# Fitting a nanobody to a phage head-tail adaptor

How can a binder grip a surface crowded with carboxylates, yet interrupted by basic residues, hydrophobic side chains and exposed backbone? This site on the phage head-tail adaptor of Paucilactobacillus oligofermentans poses that problem to a nanobody.

Target: MVAKIYKPHELNKVAQLGTTDFKRNEFTGVNLSTFVPQFTKIHYTSIKRTIEQKVGILGTELEHTIMIVVRHNPEFEEMEKVKVANGTEYDIVDVSADDSDNYITYDIITMRKSEKVEGA

Starting nanobody: EVQLVESGGGLVQPGGSLRLSCAASGYTSLIRSMGWYRQAPGKGREFVAAINRRGRTKYADSVKGRFTISRDNSKNTVYLQMNSLRAEDTAVYYCAAKLRYSPDRLYWGQGTQVTVSS

Structure prediction before any mutation:
């Protein structure tokens, strides 16, 4: 079975990957989360789940997640968030490396749109 | 639910040392990183140090070179070695955890008091 190979132009969207820091809000005294970019030009494309796959994740922590494909980077396992071009932030749920025999390898990032809570 | 229990606080003279511990239980496989915040009277909590699952560390500038965070993965425990303590280090020290599904939220322990006074 041949693993899918993504051509360079198929990864045509750009995102930032990074982490969060917490900074004290001097007016409220509450620590607020802040996105800290670690990688600023990561090319990606989206993967759609089949209906069977969507049914298989109902009621699990993956139910409201989406998946993207990026070129493999072992540091991506340390990343916490993805921020896309329109400013939407996603929480990284999982990073799954493609360990196939392909010359170029990819990571699958499973992520969920962030629910930002002020004052958290 | 993850639970964090701090220990090791106390009274120490300026220039002294203390070692804080934080033991995690419940859902520990979901922990992405653990660390320490502190809160002095009348102030908000401020970041002190953090360590992730691979051992990468981060420190606030005010403690760099004086404090060392470390972890024992077999016991789901992190330690904060605090050396060259100063009066301004007096605070309640809170253990905090980030979980892989909630990077915008910190989960907190109950805190342990550190007092630096002659």

All structures here are computed, as is every judgement that binding rises, falls or holds; nothing is measured. Numbering runs sequentially along each chain, without an antibody scheme. Each step makes substitutions in the incumbent, the best design so far, and is compared with it.

## Step 1: R54N

Problem: True or false: R54N would cost the binder some predicted binding.

Solution: False; predicted binding is about the same, and the incumbent stays. In CDR2, Arg54 packs against and forms salt bridges with Glu77 and Glu78 on a target helix. Asn54 hydrogen-bonds to Glu78, which apparently suffices here.

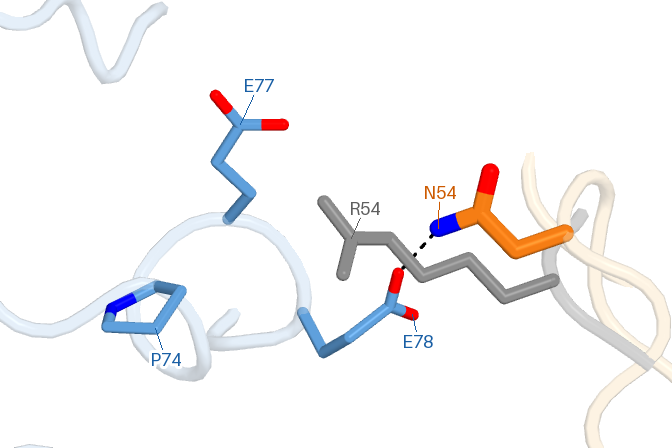
R54N beside target Pro74, Glu77 and Glu78, with the old side chain gray, the new one orange and target residues blue. Dashes in these pictures mark polar contacts in a single prediction; the discussion ignores those that don't recur across predictions.

## Step 2: R54Y+D104L

Problem: Does R54Y+D104L send binding up, down or flat?

Solution: Far down, the prediction says, with no reliable pose. Tyr54 gives up the charge facing the helix. In CDR3, Leu104 cannot replace Asp104's hydrogen bond to target Ser33 or its salt bridge with target Lys81. Either loss could contribute.

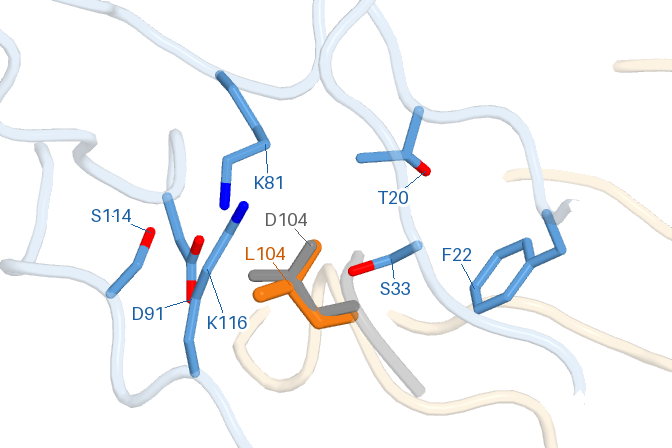
D104L, overlaid on the earlier design's pose, near target Ser33, Lys81 and Asp91.

## Step 3: R54D+K98R

Problem: Could you tell whether R54D+K98R improves on the incumbent?

Solution: No, predicted binding declines steeply, and placement becomes uncertain. Asp54 may repel the target's helix glutamates. CDR3's Lys98 hydrogen-bonds to target Thr20, packs against Phe22 and pairs with Glu80, a niche that bulkier arginine might not fit. The two effects cannot be separated.

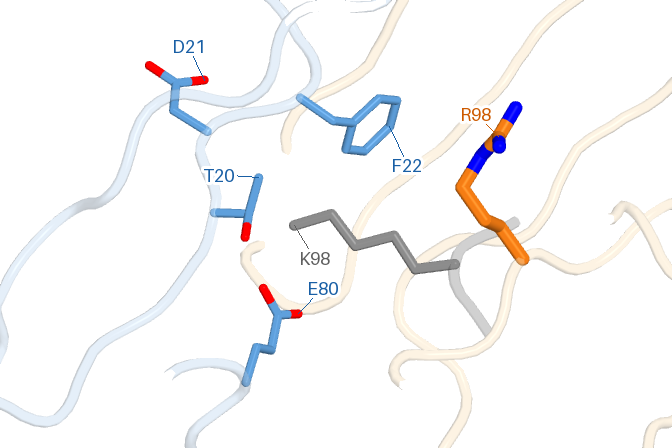
K98R with target Thr20, Phe22 and Glu80.

## Step 4: R32M+Y101N

Problem: What's the verdict on R32M+Y101N?

Solution: Favourable: predicted binding improves, making this the incumbent. In CDR1, Arg32 bonds to the target's Met79 backbone and touches Glu80; Met32 instead rests on Glu78. In CDR3, replacing Tyr101 with Asn gives up target Glu61, keeps Val93 and adds a backbone-to-backbone hydrogen bond with Ile92. Binder Arg100 also gains contacts with target Val93 and the Glu77 backbone. The loop may sit more snugly, but neither substitution earns sole credit.

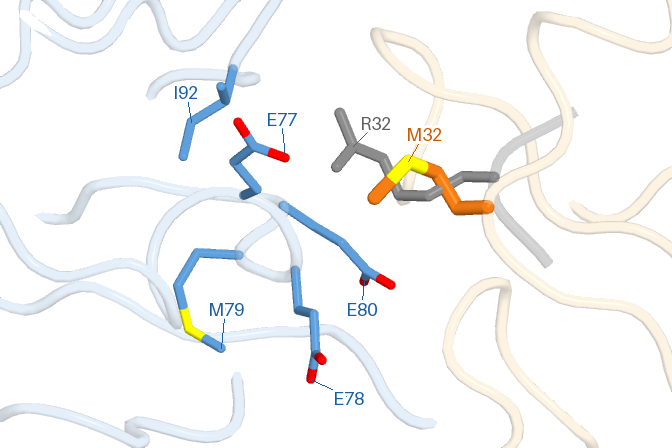
R32M with target Glu78, Met79 and Glu80.

## Step 5: L106P

Problem: Would L106P hurt the binder's grip?

Solution: Yes, it is predicted to weaken binding. Pro106, in CDR3, still lies against target Phe22, as Leu106 does, and binder Tyr37 joins it. However, binder Lys58 loses its salt bridge with target Asp21. Proline's rigid ring may disturb the fit.

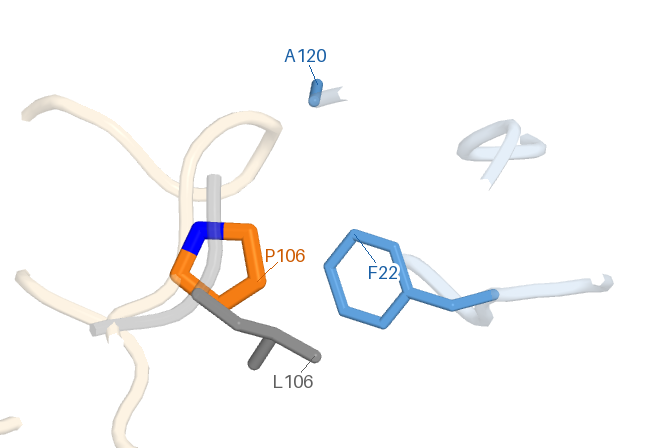
L106P beside target Phe22.

## Step 6: L106Q

Problem: True or false: L106Q would sacrifice some binding.

Solution: True, modelled binding drops. Gln106 still meets target Phe22, but a polar amide probably suits that ring less than leucine does. Elsewhere, binder Arg56 gains packing on target Glu78, while binder Pro103 loses it on target Glu80.

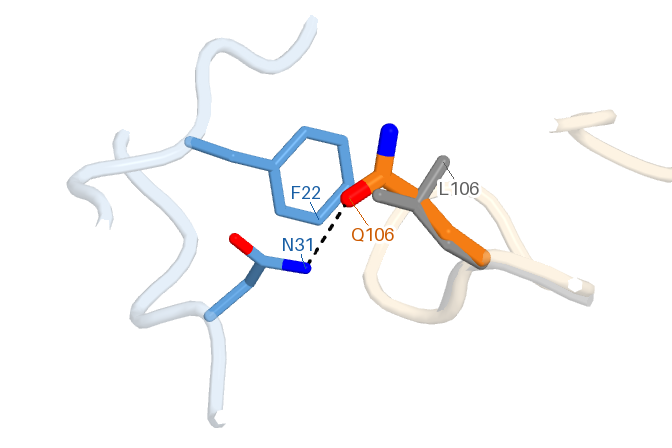
L106Q with target Phe22 and Asn31.

## Step 7: R56K

Problem: Up, down or flat: how does R56K affect binding?

Solution: Up, by prediction, and Lys56 is carried forward. In CDR2, Arg56 has a salt bridge with target Glu78, whereas Lys56 makes no lasting contact. Binder Arg53 now packs against that glutamate. Perhaps withdrawing one arginine lets its neighbour settle in.

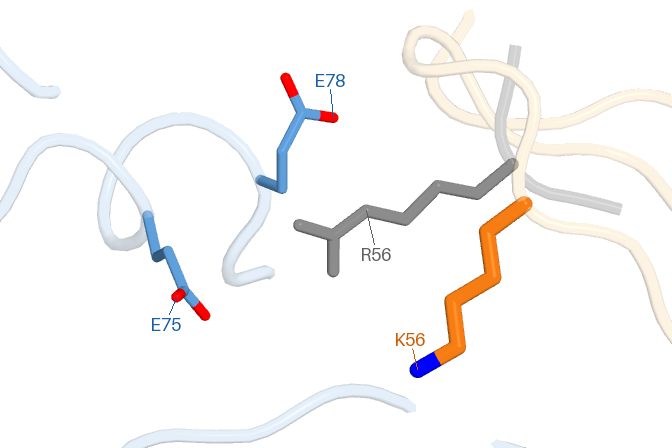
R56K near target Glu75 and Glu78.

## Step 8: K98G

Problem: Does K98G bind better than the incumbent?

Solution: No, predicted binding falls sharply, with no dependable pose. Glycine removes the side chain that bonds to target Thr20 and pairs with Glu80. Because this substitution comes alone, it points to Lys98 as an anchor, though added loop flexibility may also matter.

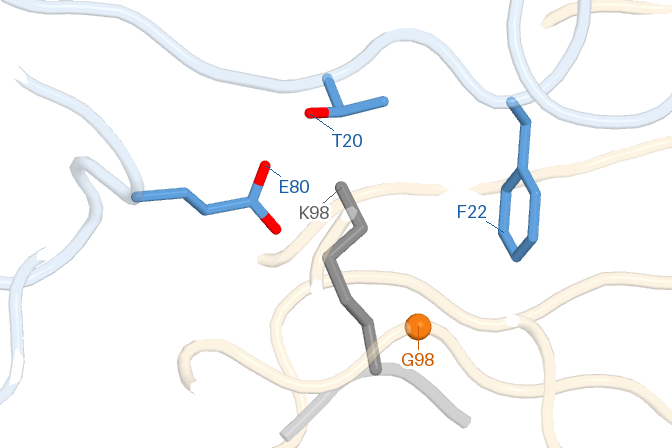
K98G with target Thr20, Phe22 and Glu80.

## Step 9: D104E+L106S

Problem: How should we judge D104E+L106S?

Solution: Very unfavourable: predicted binding is much weaker and the pose unresolved. Glu104 keeps the charge, but its extra length may misalign it with target Ser33 and Lys81, near acidic Glu89 and Asp91. Ser106 offers target Phe22 little hydrophobic surface. Both are plausible causes.

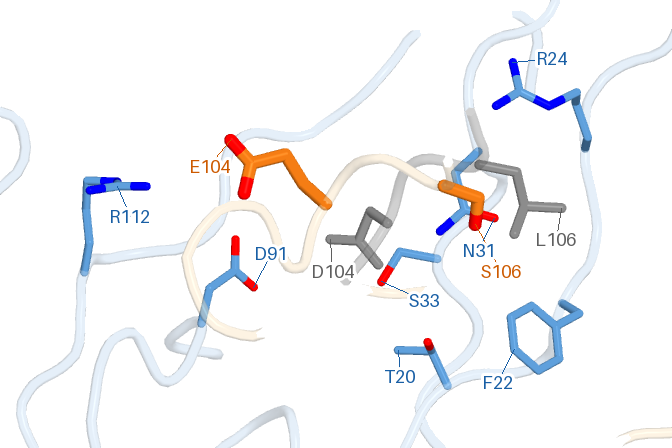
D104E+L106S with target Phe22, Ser33 and Asp91.

## Step 10: M32N+N101Y

Problem: Would M32N+N101Y loosen the binder's hold?

Solution: Yes, binding is expected to weaken. Asn32 trades packing on target Glu78 for a hydrogen bond to Glu80. Tyr101 keeps target Val93 and adds a bond from its backbone to Arg112. Meanwhile, binder Arg53 leaves target Glu78 and binder Arg54 loses the Pro74 backbone, losses that may outweigh the new bonds.

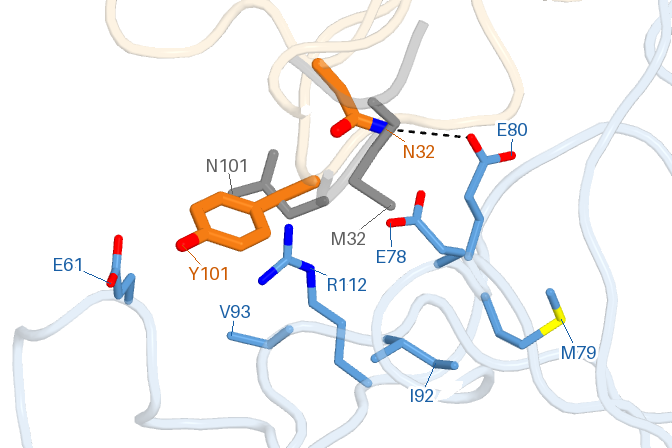
M32N+N101Y with target Glu78, Glu80, Val93 and Arg112.

## Step 11: R53K+R54N

Problem: True or false: R53K+R54N would give up some binding.

Solution: True, computed binding declines. Both CDR2 arginines lose their salt bridges with target Glu78. Lys53 bonds to the target's Glu77 backbone instead, and Asn54 bonds to Glu78 but lets go of Pro74. R54N alone was neutral in an earlier background, so Arg53, or keeping some charge on Glu78, may be what matters.

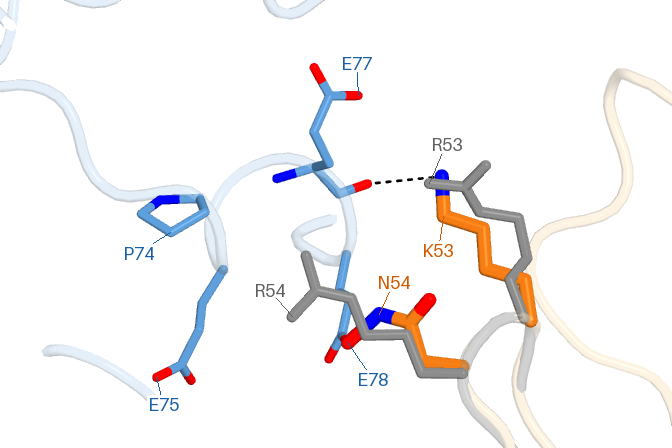
R53K+R54N with target Pro74, Glu77 and Glu78.

## Step 12: L106M

Problem: Does L106M move binding up, move it down or leave it flat?

Solution: Down, in the prediction. Met106 is hydrophobic and still packs against target Phe22, so local contacts do not explain the result. Farther away, binder Arg54 loses its bond to target Pro74 and its salt bridge with Glu78.

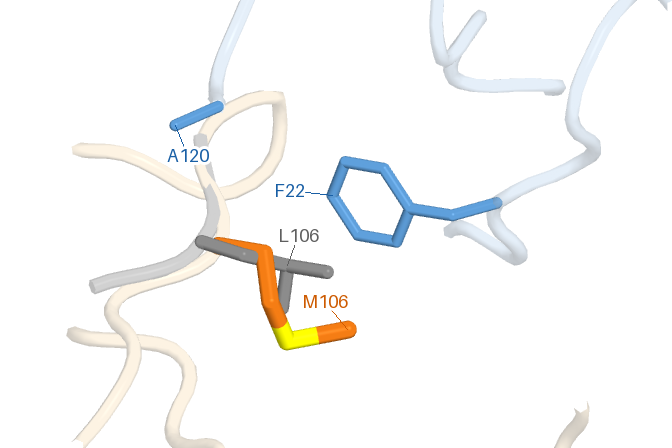
L106M beside target Phe22.

## Step 13: R54I+D104M

Problem: Can you tell whether R54I+D104M improves binding?

Solution: It does not; predicted binding is far weaker, with no trustworthy placement. Ile54 cannot pair with target Glu78, nor Met104 with target Lys81. As in step 2, hydrophobic side chains probably suit these charged surroundings poorly, though their shares are unknown.

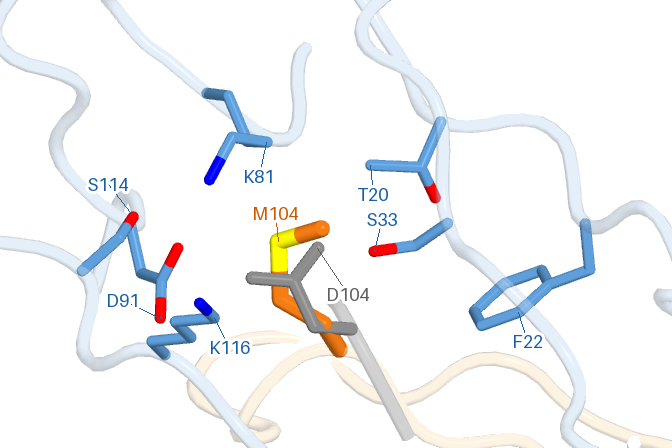
D104M with target Ser33, Lys81 and Asp91.

## Step 14: D104N+L106R

Problem: What's the verdict on D104N+L106R?

Solution: Strongly unfavourable, with much weaker predicted binding. Asn104 hydrogen-bonds to target Ser33 and Lys81 and escapes the nearby like charges, but forfeits the salt bridge. Arg106 touches target Phe22 and bonds to Thr20, while binder Lys98 loses its bond to that threonine's side chain, suggesting competition. Binder Arg53 also stops packing on target Glu78.

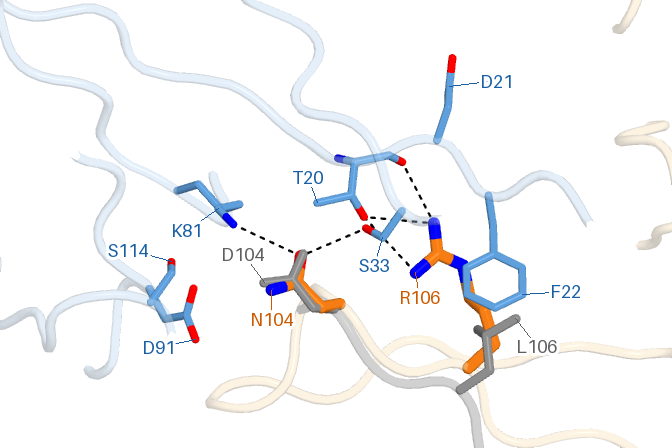
D104N+L106R with target Thr20, Phe22, Ser33 and Lys81.

## Step 15: M32R+P103S

Problem: Would M32R+P103S harm binding?

Solution: Yes, severely, by prediction, and the pose shifts. Arg32 leaves target Glu78 for Glu80 and the backbones of Met79 and Ile92. In CDR3, Ser103 bonds to target Asp91 but lacks Pro103's backbone bond to Thr20 and its packing on Glu80. Binder Arg53 loses target Glu78, and binder Arg54 loses Pro74, despite new contacts elsewhere. Proline may brace the loop, but is never changed alone.

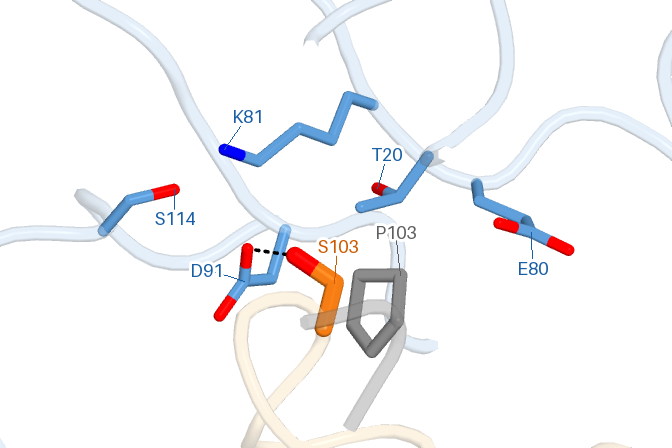
P103S with target Thr20, Glu80, Lys81 and Asp91.

## Step 16: K58I

Problem: True or false: K58I would cost some binding.

Solution: True, predicted binding falls. Lys58, in CDR2, forms a salt bridge with target Asp21, while Ile58 finds no stable partner. Binder Arg54's bridge to target Glu78 also disappears. The lysine probably helps hold the binder's orientation.

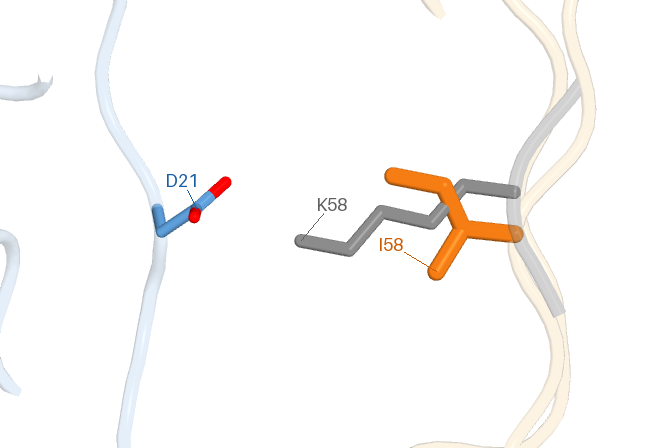
K58I near target Asp21.

## Step 17: L106G

Problem: Answer with up, down or flat: what does L106G do to binding?

Solution: Far down, as modelled. Gly106 only grazes target Phe22. Binder Tyr37 picks up target Phe22 and Asp21, but binder Arg45 comes close to the target's like-charged Arg24, and binder Met32 and Arg53 both leave target Glu78. Leucine's bulk seems to support the wider interface.

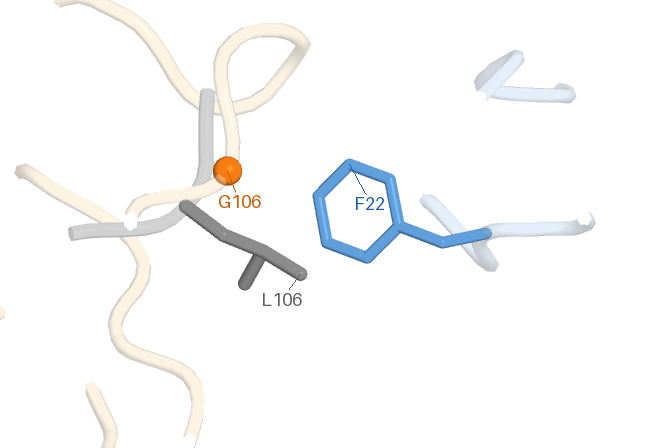
L106G beside target Phe22.

## Step 18: N101G

Problem: Compared with the incumbent, has N101G improved binding?

Solution: Yes, predicted binding improves, and this becomes the incumbent. Asn101 packs on target Val93 but by now lacks the backbone bond to Ile92 seen in step 4. Gly101 gives up the packing and restores that bond, while binder Arg100 gains one to the target's Met79 backbone. Shedding the side chain probably lets the loop approach the strand more easily.

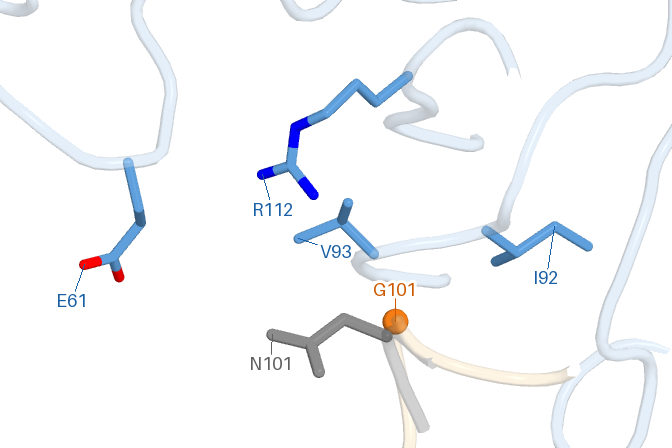
N101G with target Ile92 and Val93.

## Step 19: R100E

Problem: What should we make of R100E?

Solution: It is very unfavourable: predicted binding plunges, leaving no credible pose. In CDR3, Arg100 bonds to the backbones of target Glu77 and Met79 and lies against Ile92 and Val93. Glutamate's side chain cannot donate those bonds and probably faces repulsion from the acidic surface.

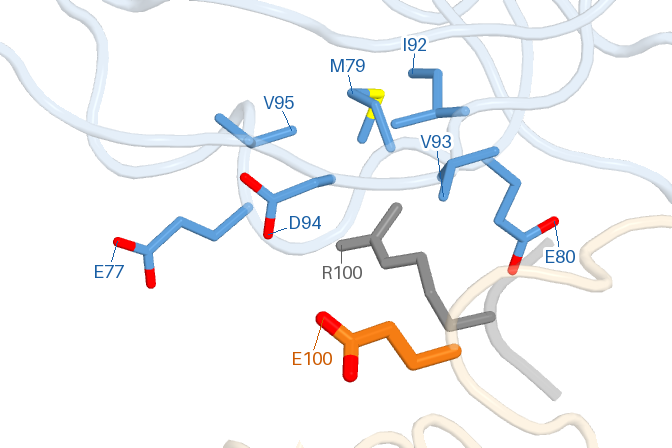
R100E, overlaid on the earlier design's pose, with target Glu77, Met79, Ile92 and Val93.

## What this target wants

The best design comes from step 18 and carries R32M+R56K+Y101G. Its predicted binding is far better than the start's, with a confidently modelled interface.

Final nanobody: EVQLVESGGGLVQPGGSLRLSCAASGYTSLIMSMGWYRQAPGKGREFVAAINRRGKTKYADSVKGRFTISRDNSKNTVYLQMNSLRAEDTAVYYCAAKLRGSPDRLYWGQGTQVTVSS

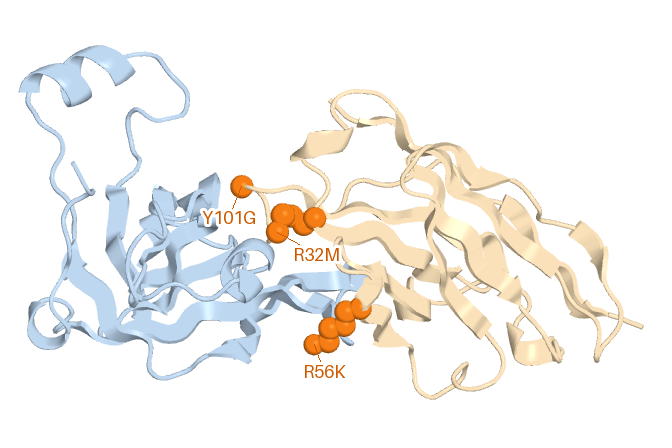
The whole final complex, with the target pale blue, the binder pale orange and side chains that differ from the start as orange spheres.

The predictions favor a CDR3 anchored by Lys98, at target Thr20 and Glu80, and by Arg100, donating hydrogen bonds to the target's backbone. They prefer glycine at binder position 101, bonding backbone to backbone with target Ile92, and leucine at 106, which outperforms even methionine against target Phe22. Binder Pro103 and Asp104, beside target Lys81, also look worth keeping, though they are only ever changed alongside other positions.

Around target Glu78, the predictions favor the binder's Met32, Arg53 and Arg54, with the same caution for the first two and some tolerance for asparagine at 54. Lysine is preferred to arginine at binder position 56, and Lys58 supplies a partner for target Asp21.

They argue against making position 100 acidic, stripping the side chain from 98 or 106, and putting hydrophobic residues where the binder pairs charges. They also warn against accepting a new hydrogen bond that comes at the expense of established contacts elsewhere.